# Mutating a minibinder against a bacterial lipocalin-like domain

A tryptophan on one of the target's strands offered a broad aromatic face at a site built mostly of β-sheet. The target was a bacterial lipocalin-like domain-containing protein, and the binder was an 89-residue minibinder.

Target sequence: MIDWKVFRGEDVIDPPLGPAEDCVGLLIYTEDGAMSASLSLAERAPFADGSLDGGTQEERAEAYRSIISYAGTYDVDEPSARVVHHVRIATVPHFVGTDLLRTCVFEGADMLKLDTPPMKIGGEWLESYILWQRNGAET

Starting binder: GVTLEIEYEIDDDNELELELELRDDDDPDNRVRKSVKKKLLPGQEPVLQFAFRLDDGRWFQANIEVERDDDGDVEIEFKLYDLDDRRRR

In silico complex, binder last:
């Protein structure tokens, strides 16, 4: 993940997890039609209790605020340059069972920009994009 | 144009059942249906997103704003986006 921009009209505002340089991300599409997308702060505080199901209410809230992840299947519509993510697993609970439509823009051999229609972020309907770089890309 | 029809039920277990149908107003057989079940507790206002592809290749995204207020009443609003009409310049 190289860039993440959120737009309020023509103003660029911070994305939900903060600027892209403080984040890590992984986007996977498989040949058999599976996909996974994960976005996280690079530095996240561990829970004081080391149990798998640990964490106080505040620790769980902070952990949730620092990651957005979902996975499922996908379909590509090449004539329209679109991909649809059919969500089966998500950190955001209401994403499960929904479809997330993206417009694809390839920027050179190694870059993929995924634009979103307006999403509700911080109570506002805002457009955004994420720019992804192919792993190991210098080909 | 197109018409998006939304039907819902919510039961005593706080489970919302939402059914959507997008259809071409000029061709009743050109339609796409989707359904989902979700827990919806009082005070929650999720946004549910669905992508529809009509038989002629047109794509739409429906952003369904569902709210259950503190009294338990459910309100549904939606916006339908034709993504071929790009808004960013």
């Amino acid at each position: 993940m190289i860039d993440w921009k959120v737009f309020r009209g023509e103003d660029v505002i911070d994305p939900p997890l903060g600027p892209a340089e403080d984040c890590v991300g992984l986007l996977i599409y498989t040949e058999d039609g599976a996909m996974s997308a994960s976005l996280s702060l690079a530095e996240r505080a561990p829970f004081a209790d080391g149990s798998l199901d640990g964490g106080t209410q505040e620790e769980r809230a902070e952990a949730y605020r620092s990651i957005i992840s979902y996975a499922g299947t996908y379909d590509v519509d090449e004539p329209s340059a679109r991909v649809v993510h059919h969500v089966r697993i998500a950190t955001v609970p209401h994403f499960v069972g929904t479809d997330l439509l993206r417009t694809c823009v390839f920027e050179g051999a190694d870059m993929l920009k995924l634009d979103t229609p307006p999403m509700k972020i911080g109570g506002e309907w805002l457009e955004s994009y994420i720019l992804w770089q192919r792993n190991g890309a210098e080909t | 144009g197109v018409t998006l029809e939304i039907e819902y039920e919510i039961d005593d277990d706080n489970e919302l059942e939402l059914e959507l149908e997008l259809r071409d107003d000029d061709d009743p057989d050109n339609r796409v249906r989707k359904s989902v079940k979700k827990k919806l507790l009082p005070g929650q206002e999720p946004v549910l997103q669905f992508a529809f592809r009509l038989d002629d290749g047109r794509w739409f995204q429906a952003n369904i704003e569902v709210e259950r207020d503190d009294d338990g009443d459910v309100e549904i609003e939606f916006k339908l986006y034709d993504l071929d009409d790009r808004r960013r310049r």

All structures and binding effects described here were computed, and none was measured in an experiment.

In the starting model, binder strand 4 paired with the backbone of target Asp99, strand 5 lay against target Leu101 and Trp125, and a loop near the binder's C terminus met target Arg82. Each candidate was made from the best design so far, called the parent, and compared with it. All mutations were in the binder.

## 1. Lys34→Val/Arg88→Gly

Candidate Lys34→Val/Arg88→Gly was predicted to lower affinity and was dropped. In the parent, Lys34 on strand 3 formed a salt bridge with target Asp99, while Arg88 in the C-terminal tail only grazed target Glu127. The candidate could not be placed reliably on the target. Losing the charge pair was a plausible cause, although glycine may also have loosened the tail.

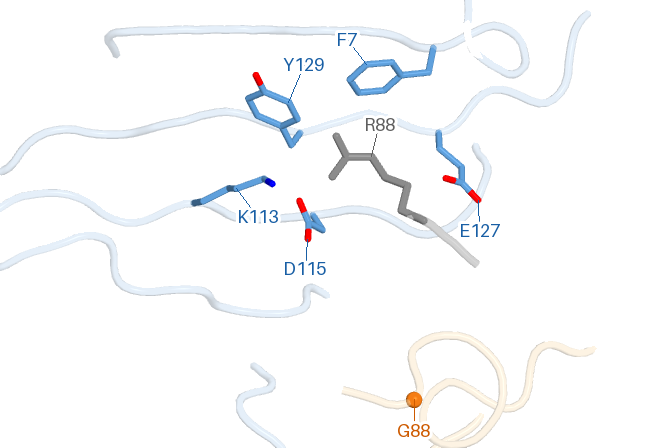
Arg88→Gly overlaid on the parent's pose, with the old side chain in gray, the new residue in orange and target Phe7, Lys113, Asp115, Glu127 and Tyr129 in blue. Dashes in these pictures mark polar contacts in a single prediction; the text counts only contacts that most of the models share.

## 2. Pro46→Ala/Arg88→Lys

When Pro46→Ala/Arg88→Lys was modeled, the stability of the complex was essentially unaffected, and the parent stayed. Alanine gave up the loop proline's packing against target His94, and Lys88 found no lasting partner. Elsewhere, binder Glu45 gained a salt bridge to target Lys120, which may have offset the loss.

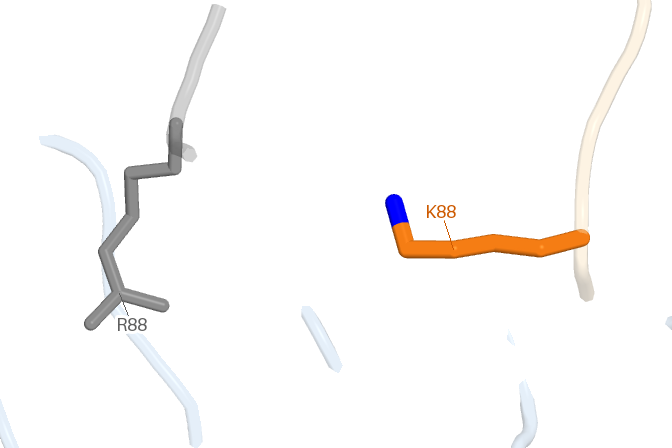
Arg88→Lys, with the parent overlaid on the new pose and no target residue near enough to draw.

## 3. Val36→Leu/Pro46→Ser

Compared with the parent, the binder carrying Val36→Leu/Pro46→Ser showed about the same predicted affinity and was not kept. The longer leucine on strand 3 settled against target Gly97, which valine had only brushed, while serine retained little of the proline's contact with target His94. The small gain and loss may have cancelled.

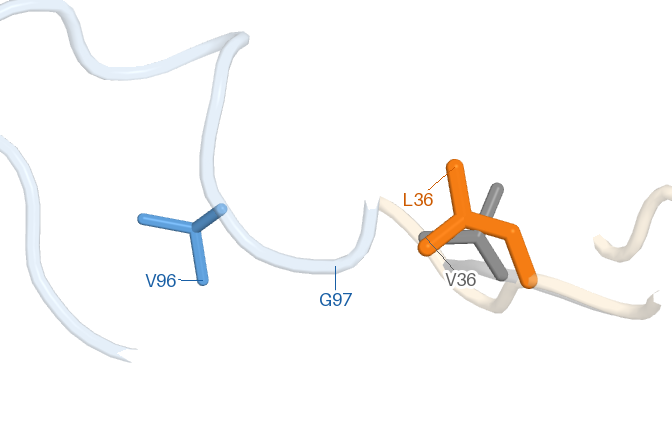
Val36→Leu beside target Val96 and Gly97.

## 4. Leu48→Phe/Arg87→Lys

Leu48→Phe/Arg87→Lys was a probable wash for predicted binding, so the parent stood. Leu48 on strand 4 had touched target His94 and Thr98, whereas phenylalanine kept only the threonine, so the larger ring bought no new partner. In the tail, Lys87 skimmed target Arg82, where arginine had made no stable contact.

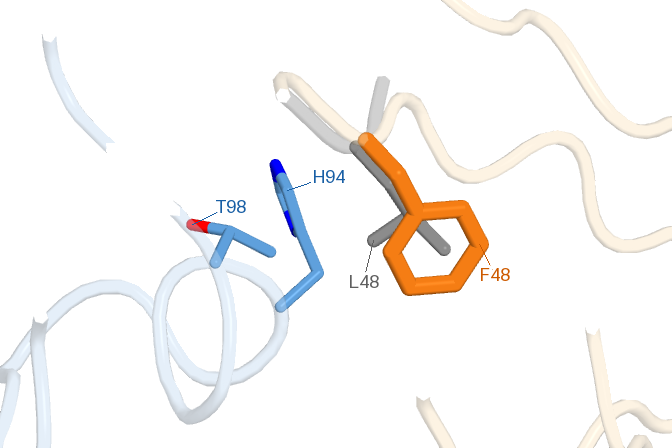
Leu48→Phe with target His94 and Thr98.

## 5. Glu45→Trp/Gln49→Leu

Following Glu45→Trp/Gln49→Leu, the modeled complex was about equally stable, and neither mutation was retained. Loop position 45 had no persistent target contact before or after. On strand 4, Leu49 preserved glutamine's packing against target Leu100 and its hydrogen bond to target Asp99. That bond joined the two backbones, which probably explained the tolerance for a different side chain.

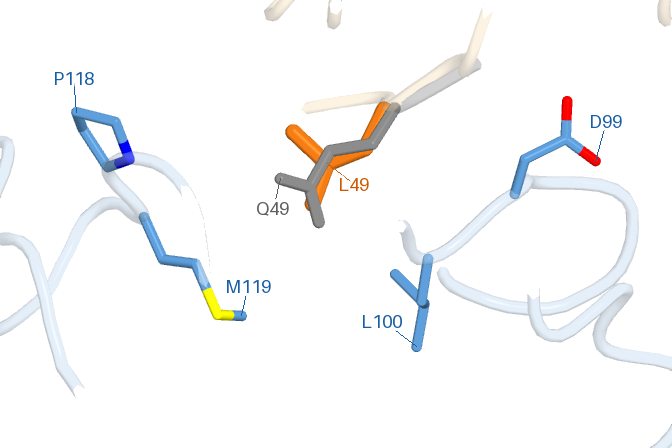
Gln49→Leu among target Asp99, Leu100, Pro118 and Met119.

## 6. Pro46→Ala/Leu83→Ile

With Pro46→Ala/Leu83→Ile, the binder was predicted to hold the target about as firmly, leaving the parent in place. Ala46 again lost touch with target His94. In the loop after strand 6, Ile83 kept leucine's packing against target Arg82 and Leu101 and added Pro117, but gave up the backbone hydrogen bond to that arginine.

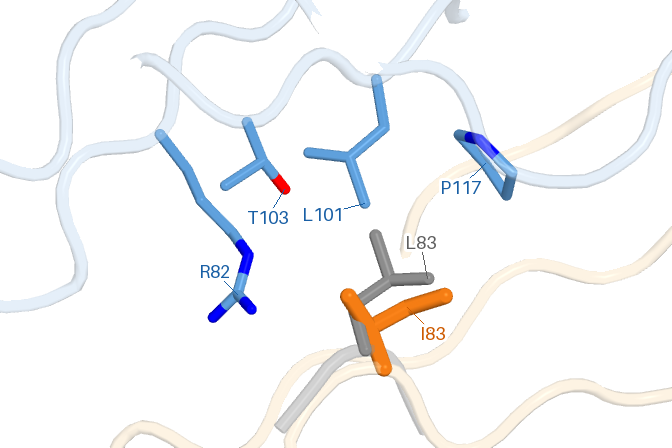
Leu83→Ile with target Arg82, Leu101, Thr103 and Pro117.

## 7. Glu65→Tyr/Arg88→Lys

Candidate Glu65→Tyr/Arg88→Lys was computed to be affinity-lowering and was discarded. Glu65 on strand 5 had paired with target Lys120 while resting against Trp125. No dependable bound arrangement emerged for the candidate. Since Arg88→Lys had been tolerated in candidate 2, the likelier cause was the tyrosine, which could not supply a negative charge for the target's lysine.

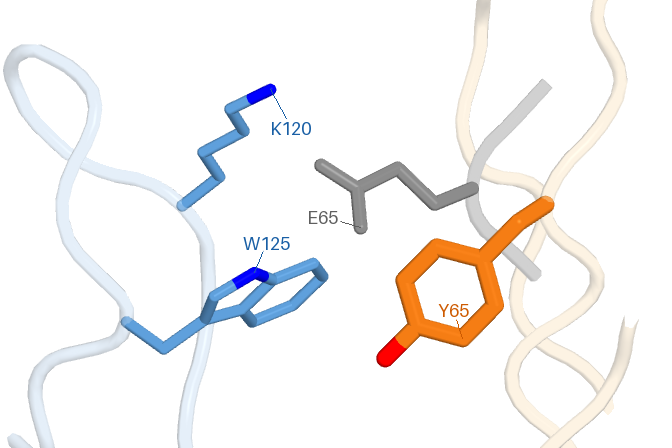
Glu65→Tyr near target Lys120 and Trp125.

## 8. Asp84→Val/Arg88→Tyr

Modeling Asp84→Val/Arg88→Tyr left the complex about as stable as before, and the parent was retained. Valine reduced the loop's salt bridge with target Arg82 to a glancing contact, and Tyr88 lost arginine's faint touch on target Glu127. Binder Val36 gained packing against target Gly97. This particular salt bridge therefore appeared dispensable.

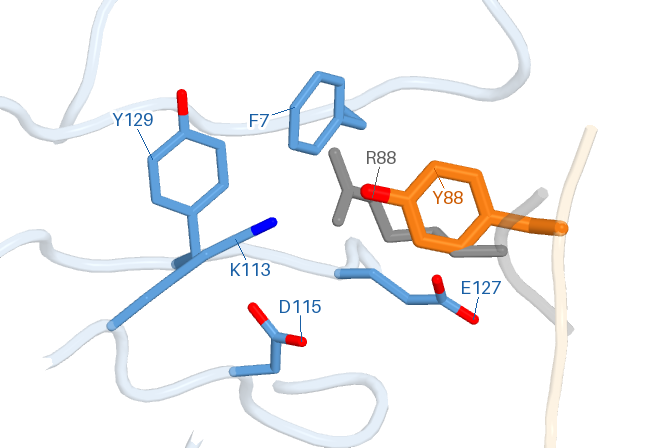
Arg88→Tyr with target Phe7, Lys113, Asp115, Glu127 and Tyr129.

## 9. Lys79→Arg/Leu83→Met

Relative to the parent, the binder carrying Lys79→Arg/Leu83→Met showed a gain in predicted affinity and became the new parent. Lys79 on strand 6 had lacked a regular partner, but arginine lay against target Trp125, as suits a flat guanidinium group beside an aromatic ring. Met83 traded packing on target Arg82 for Pro117 and stayed against Leu101. Unlike the earlier isoleucine, it also preserved the backbone hydrogen bond to target Arg82. Either mutation, or both, could have supplied the gain.

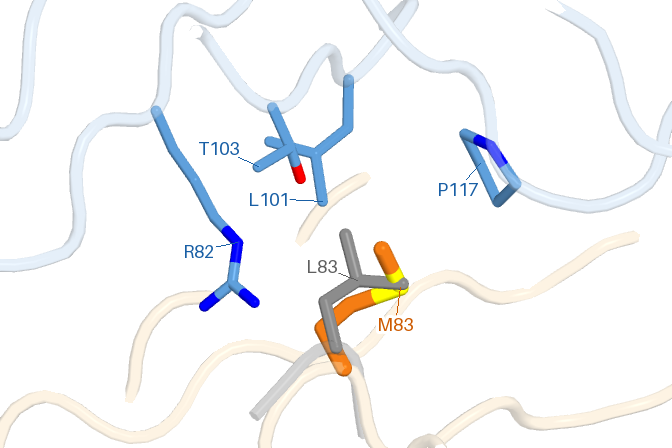
Leu83→Met with target Arg82, Leu101, Thr103 and Pro117.

## 10. Arg86→Tyr/Arg88→Pro

Arg86→Tyr/Arg88→Pro was a large predicted improvement on the target, and both mutations were carried forward. Arg86 had formed a salt bridge with target Glu127. Tyrosine instead packed along target Asp115, Thr116, Pro117 and Glu127, hydrogen bonding to the aspartate and the threonine's backbone. Pro88 settled onto target Thr103, Val105 and Asp115, where arginine had found no hold.

Binder Arg89 also gained contacts with target Phe7 and the Gly9 backbone, while binder Asp84 lost its salt bridge. The rigid proline and the aromatic ring may together have seated the tail, but neither was tested alone.

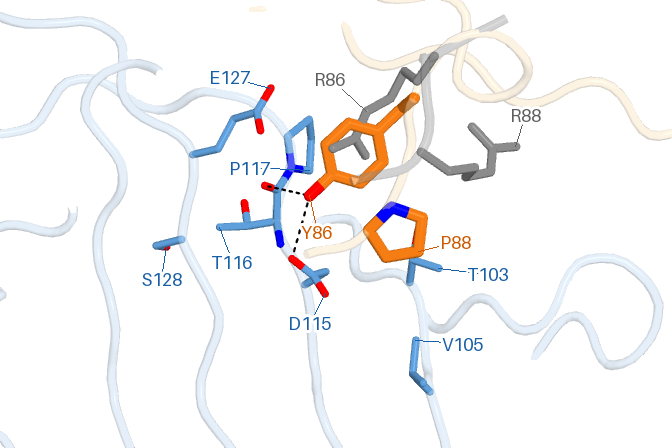
Arg86→Tyr/Arg88→Pro with target Thr103, Val105, Asp115, Thr116, Pro117 and Glu127.

## 11. Lys34→Arg/Ala51→His

Following Lys34→Arg/Ala51→His, the complex was predicted to be far less stable, and the candidate was rejected. Lys34 had paired with target Asp99, and Ala51 on strand 4 had bonded to the same residue through its backbone while touching target Leu101. The new binding geometry was too uncertain to interpret. Histidine may have crowded the closely paired strands, though an effect of the arginine could not be excluded.

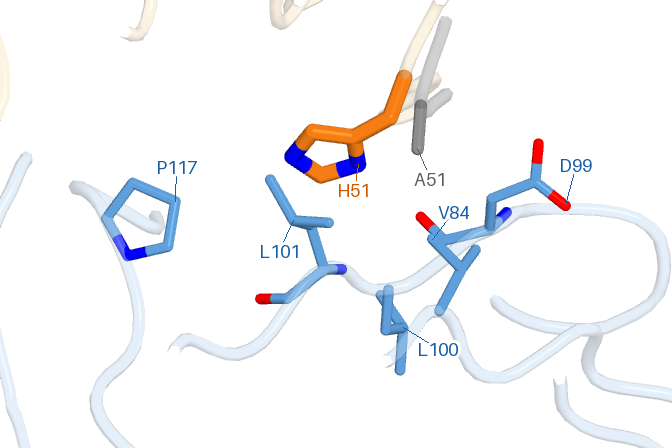
Ala51→His among target Val84, Asp99, Leu100, Leu101 and Pro117.

## 12. Gln49→Met/Asn63→Gln

With Gln49→Met/Asn63→Gln, the modeled binder held the target about as firmly, so the parent stayed. Met49 kept glutamine's contacts and added target Phe95. On strand 5, Gln63 reproduced asparagine's hydrogen bond to the target Pro118 backbone and its packing against Trp125. Binder Phe50 lost contact with target Thr98, perhaps balancing the added packing.

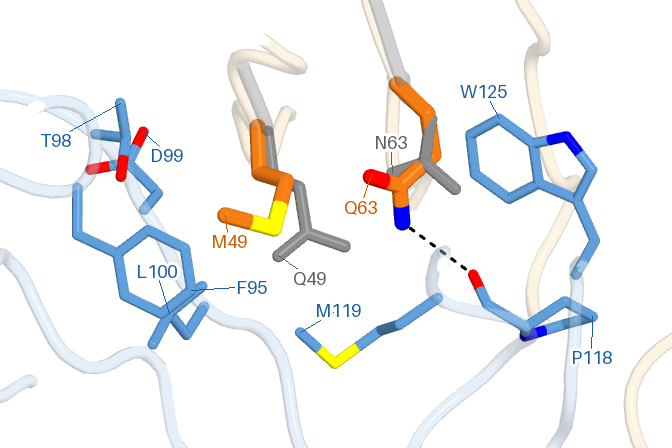
Gln49→Met/Asn63→Gln with target Phe95, Asp99, Leu100, Pro118 and Trp125.

## 13. Lys38→Met/Arg89→Tyr

Candidate Lys38→Met/Arg89→Tyr was predicted to reduce affinity and was set aside. On strand 3, methionine still touched target His94 but could not donate lysine's hydrogen bonds to the backbone of target Pro93 and Val96. At the C terminus, tyrosine kept most of arginine's contacts, but the salt bridge with target Glu127 became simple packing. Either loss of polar bonding could have mattered.

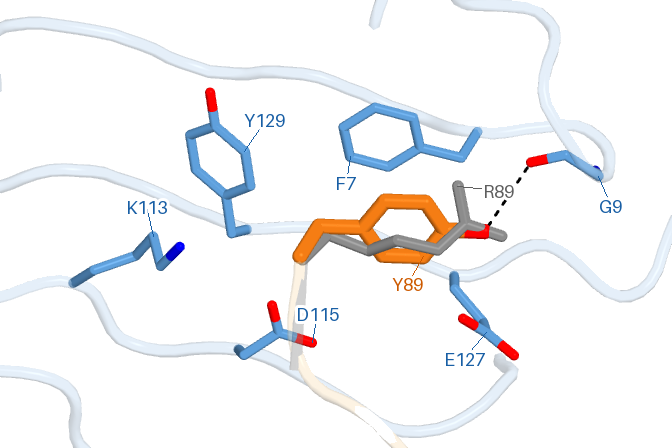
Arg89→Tyr with target Phe7, Gly9, Lys113, Asp115, Glu127 and Tyr129.

## 14. Trp59→His/Tyr86→Phe

When Trp59→His/Tyr86→Phe was modeled, stability was largely unaffected, and the parent was kept. On strand 5, His59 still touched target Arg82 and Leu101 but lost tryptophan's contacts with Asp77, Ser80 and Val84. Phe86, lacking the hydroxyl, lost the hydrogen bonds to target Asp115 and Thr116 and lay against Pro118 and Glu127. The contacts did not explain why these losses were tolerated.

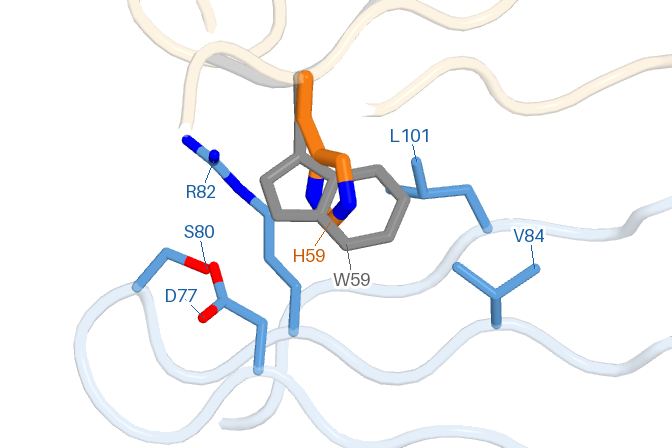
Trp59→His among target Asp77, Ser80, Arg82, Val84 and Leu101.

## 15. Lys34→Arg/Arg89→Tyr

Compared with the parent, the binder carrying Lys34→Arg/Arg89→Tyr showed a loss of predicted affinity and was dropped. Arg34 maintained the salt bridge to target Asp99, whereas Tyr89 again forfeited the one to target Glu127. Binder Gln61 also slipped off target Leu101. The shared outcome with candidate 13 pointed toward the charge at position 89, without isolating it.

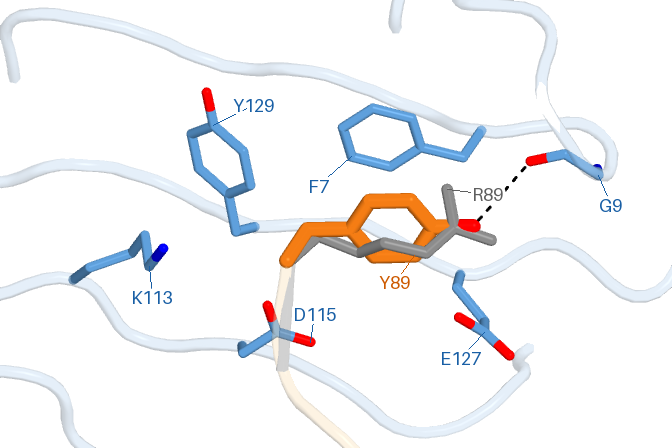
Arg89→Tyr beside target Phe7, Asp115, Glu127 and Tyr129.

## 16. Arg53→Asp/Met83→Gln

Arg53→Asp/Met83→Gln was a severe predicted impairment and went no further. Reversing the charge at position 53 on strand 4 switched its salt bridge from target Asp77 to Arg82, and binder Trp59 also lost hold of that aspartate. Gln83 kept neither methionine's packing against target Leu101 and Pro117 nor its backbone bond to Arg82. Charge repulsion and a polar amide facing a hydrophobic patch were both plausible causes.

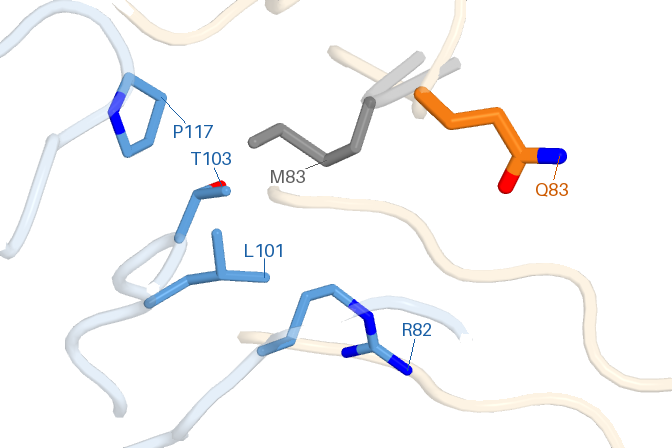
Met83→Gln with target Arg82, Leu101, Thr103 and Pro117.

## 17. Trp59→Ile/Gln61→His

Following Trp59→Ile/Gln61→His, the computed complex was more stable, and this candidate became the parent. Ile59 shed tryptophan's hydrogen bonds and touched only target Asp77 and Leu101. Further along strand 5, His61 stayed against target Pro117, left Leu101 and added a hydrogen bond to the Pro118 backbone. Binder Ala51 and Met83 regained packing against target Val84 and Arg82, respectively. The new bond or a better fit around the smaller isoleucine may have helped, but their effects were not separated.

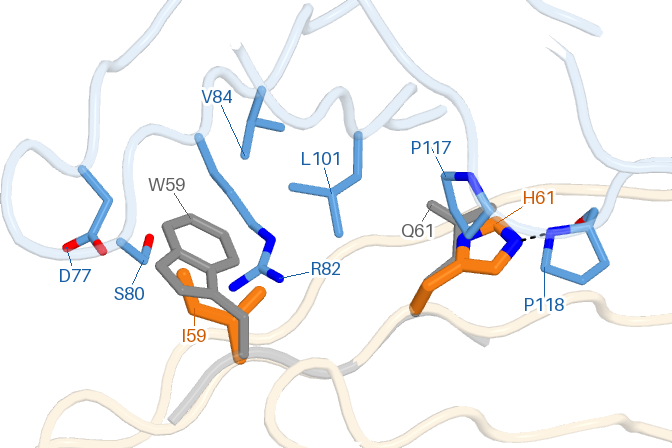
Trp59→Ile/Gln61→His with target Asp77, Arg82, Val84, Leu101, Pro117 and Pro118.

## 18. Lys38→Gln/Ile64→Val

With Lys38→Gln/Ile64→Val, the binder was expected to hold the target about as firmly, and the parent stood. Gln38 kept the hydrogen bond to the target Val96 backbone and exchanged the one to Pro93 for one to His94, suggesting that a neutral donor could stand in for lysine. Position 64 on strand 5 made no lasting target contact with either side chain.

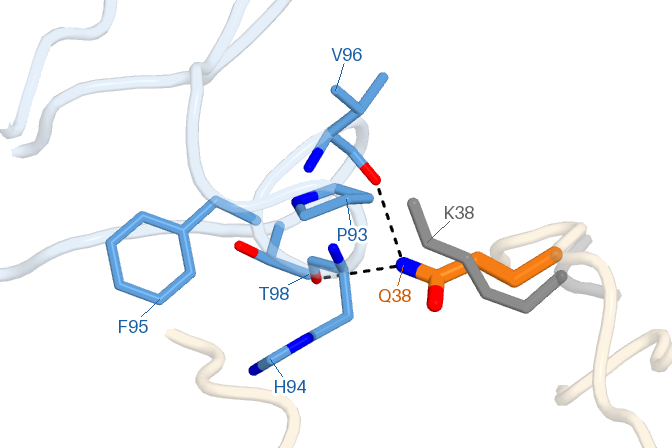
Lys38→Gln beside target Pro93, His94, Phe95, Val96 and Thr98.

## 19. Arg53→Lys/Ile64→Val

Candidate Arg53→Lys/Ile64→Val was predicted to preserve affinity and was not adopted. Lysine maintained the salt bridge to target Asp77, and Val64 again had no target partner. Either positive side chain appeared to serve at position 53.

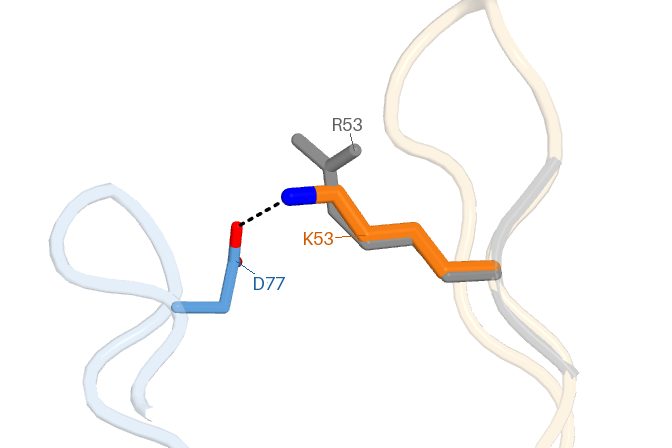
Arg53→Lys with target Asp77.

## The resulting design

Candidate 17 was the best overall, with predicted binding far better than that of the starting design. It carried Trp59→Ile/Gln61→His/Lys79→Arg/Leu83→Met/Arg86→Tyr/Arg88→Pro.

Final binder: GVTLEIEYEIDDDNELELELELRDDDDPDNRVRKSVKKKLLPGQEPVLQFAFRLDDGRIFHANIEVERDDDGDVEIEFRLYDMDDYRPR

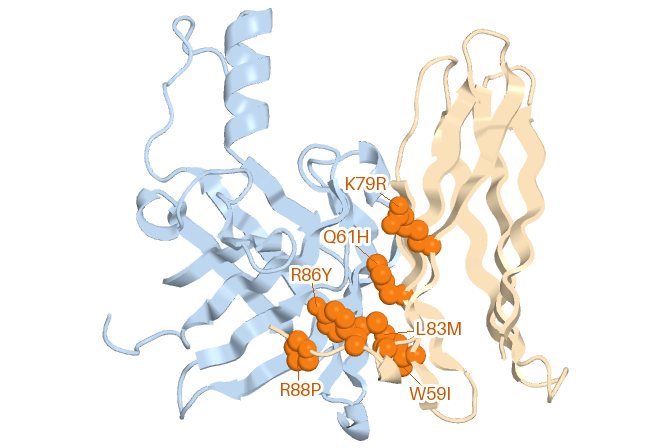
The whole final complex, with the target in pale blue, the binder in pale orange and side chains that differ from the start as orange spheres.

## What the target wanted from a binder

The predictions favored a binder strand paired with target Asp99 through the backbone at positions 49 and 51. Position 49 accepted glutamine, leucine or methionine, while 51 remained a small alanine. Nearby, target Leu101 and Pro117 suited a hydrophobic residue at binder position 83. Met83 was favored together with Arg79, which lay against target Trp125, and Ile59 together with His61.

The largest predicted gain came in the binder's tail, where Tyr86 and Pro88 covered the surface around target Asp115 and binder Arg89 reached target Phe7. Around the interface, the favored designs matched charges: binder Lys34 with target Asp99, arginine or lysine at 53 with target Asp77, binder Glu65 with target Lys120, and binder Arg89 with target Glu127. Binder position 38 appeared to prefer a hydrogen-bond donor, while the substitutions tried at 36, 45, 46, 48, 63, 64, 84 and 87 made little difference.

The predictions disfavored candidates that removed the charge at binder position 34, 65 or 89, reversed it at 53, removed the donor at 38, added bulk at 51 or made 83 polar. Because every candidate carried two mutations, each of these single-position preferences remained an inference.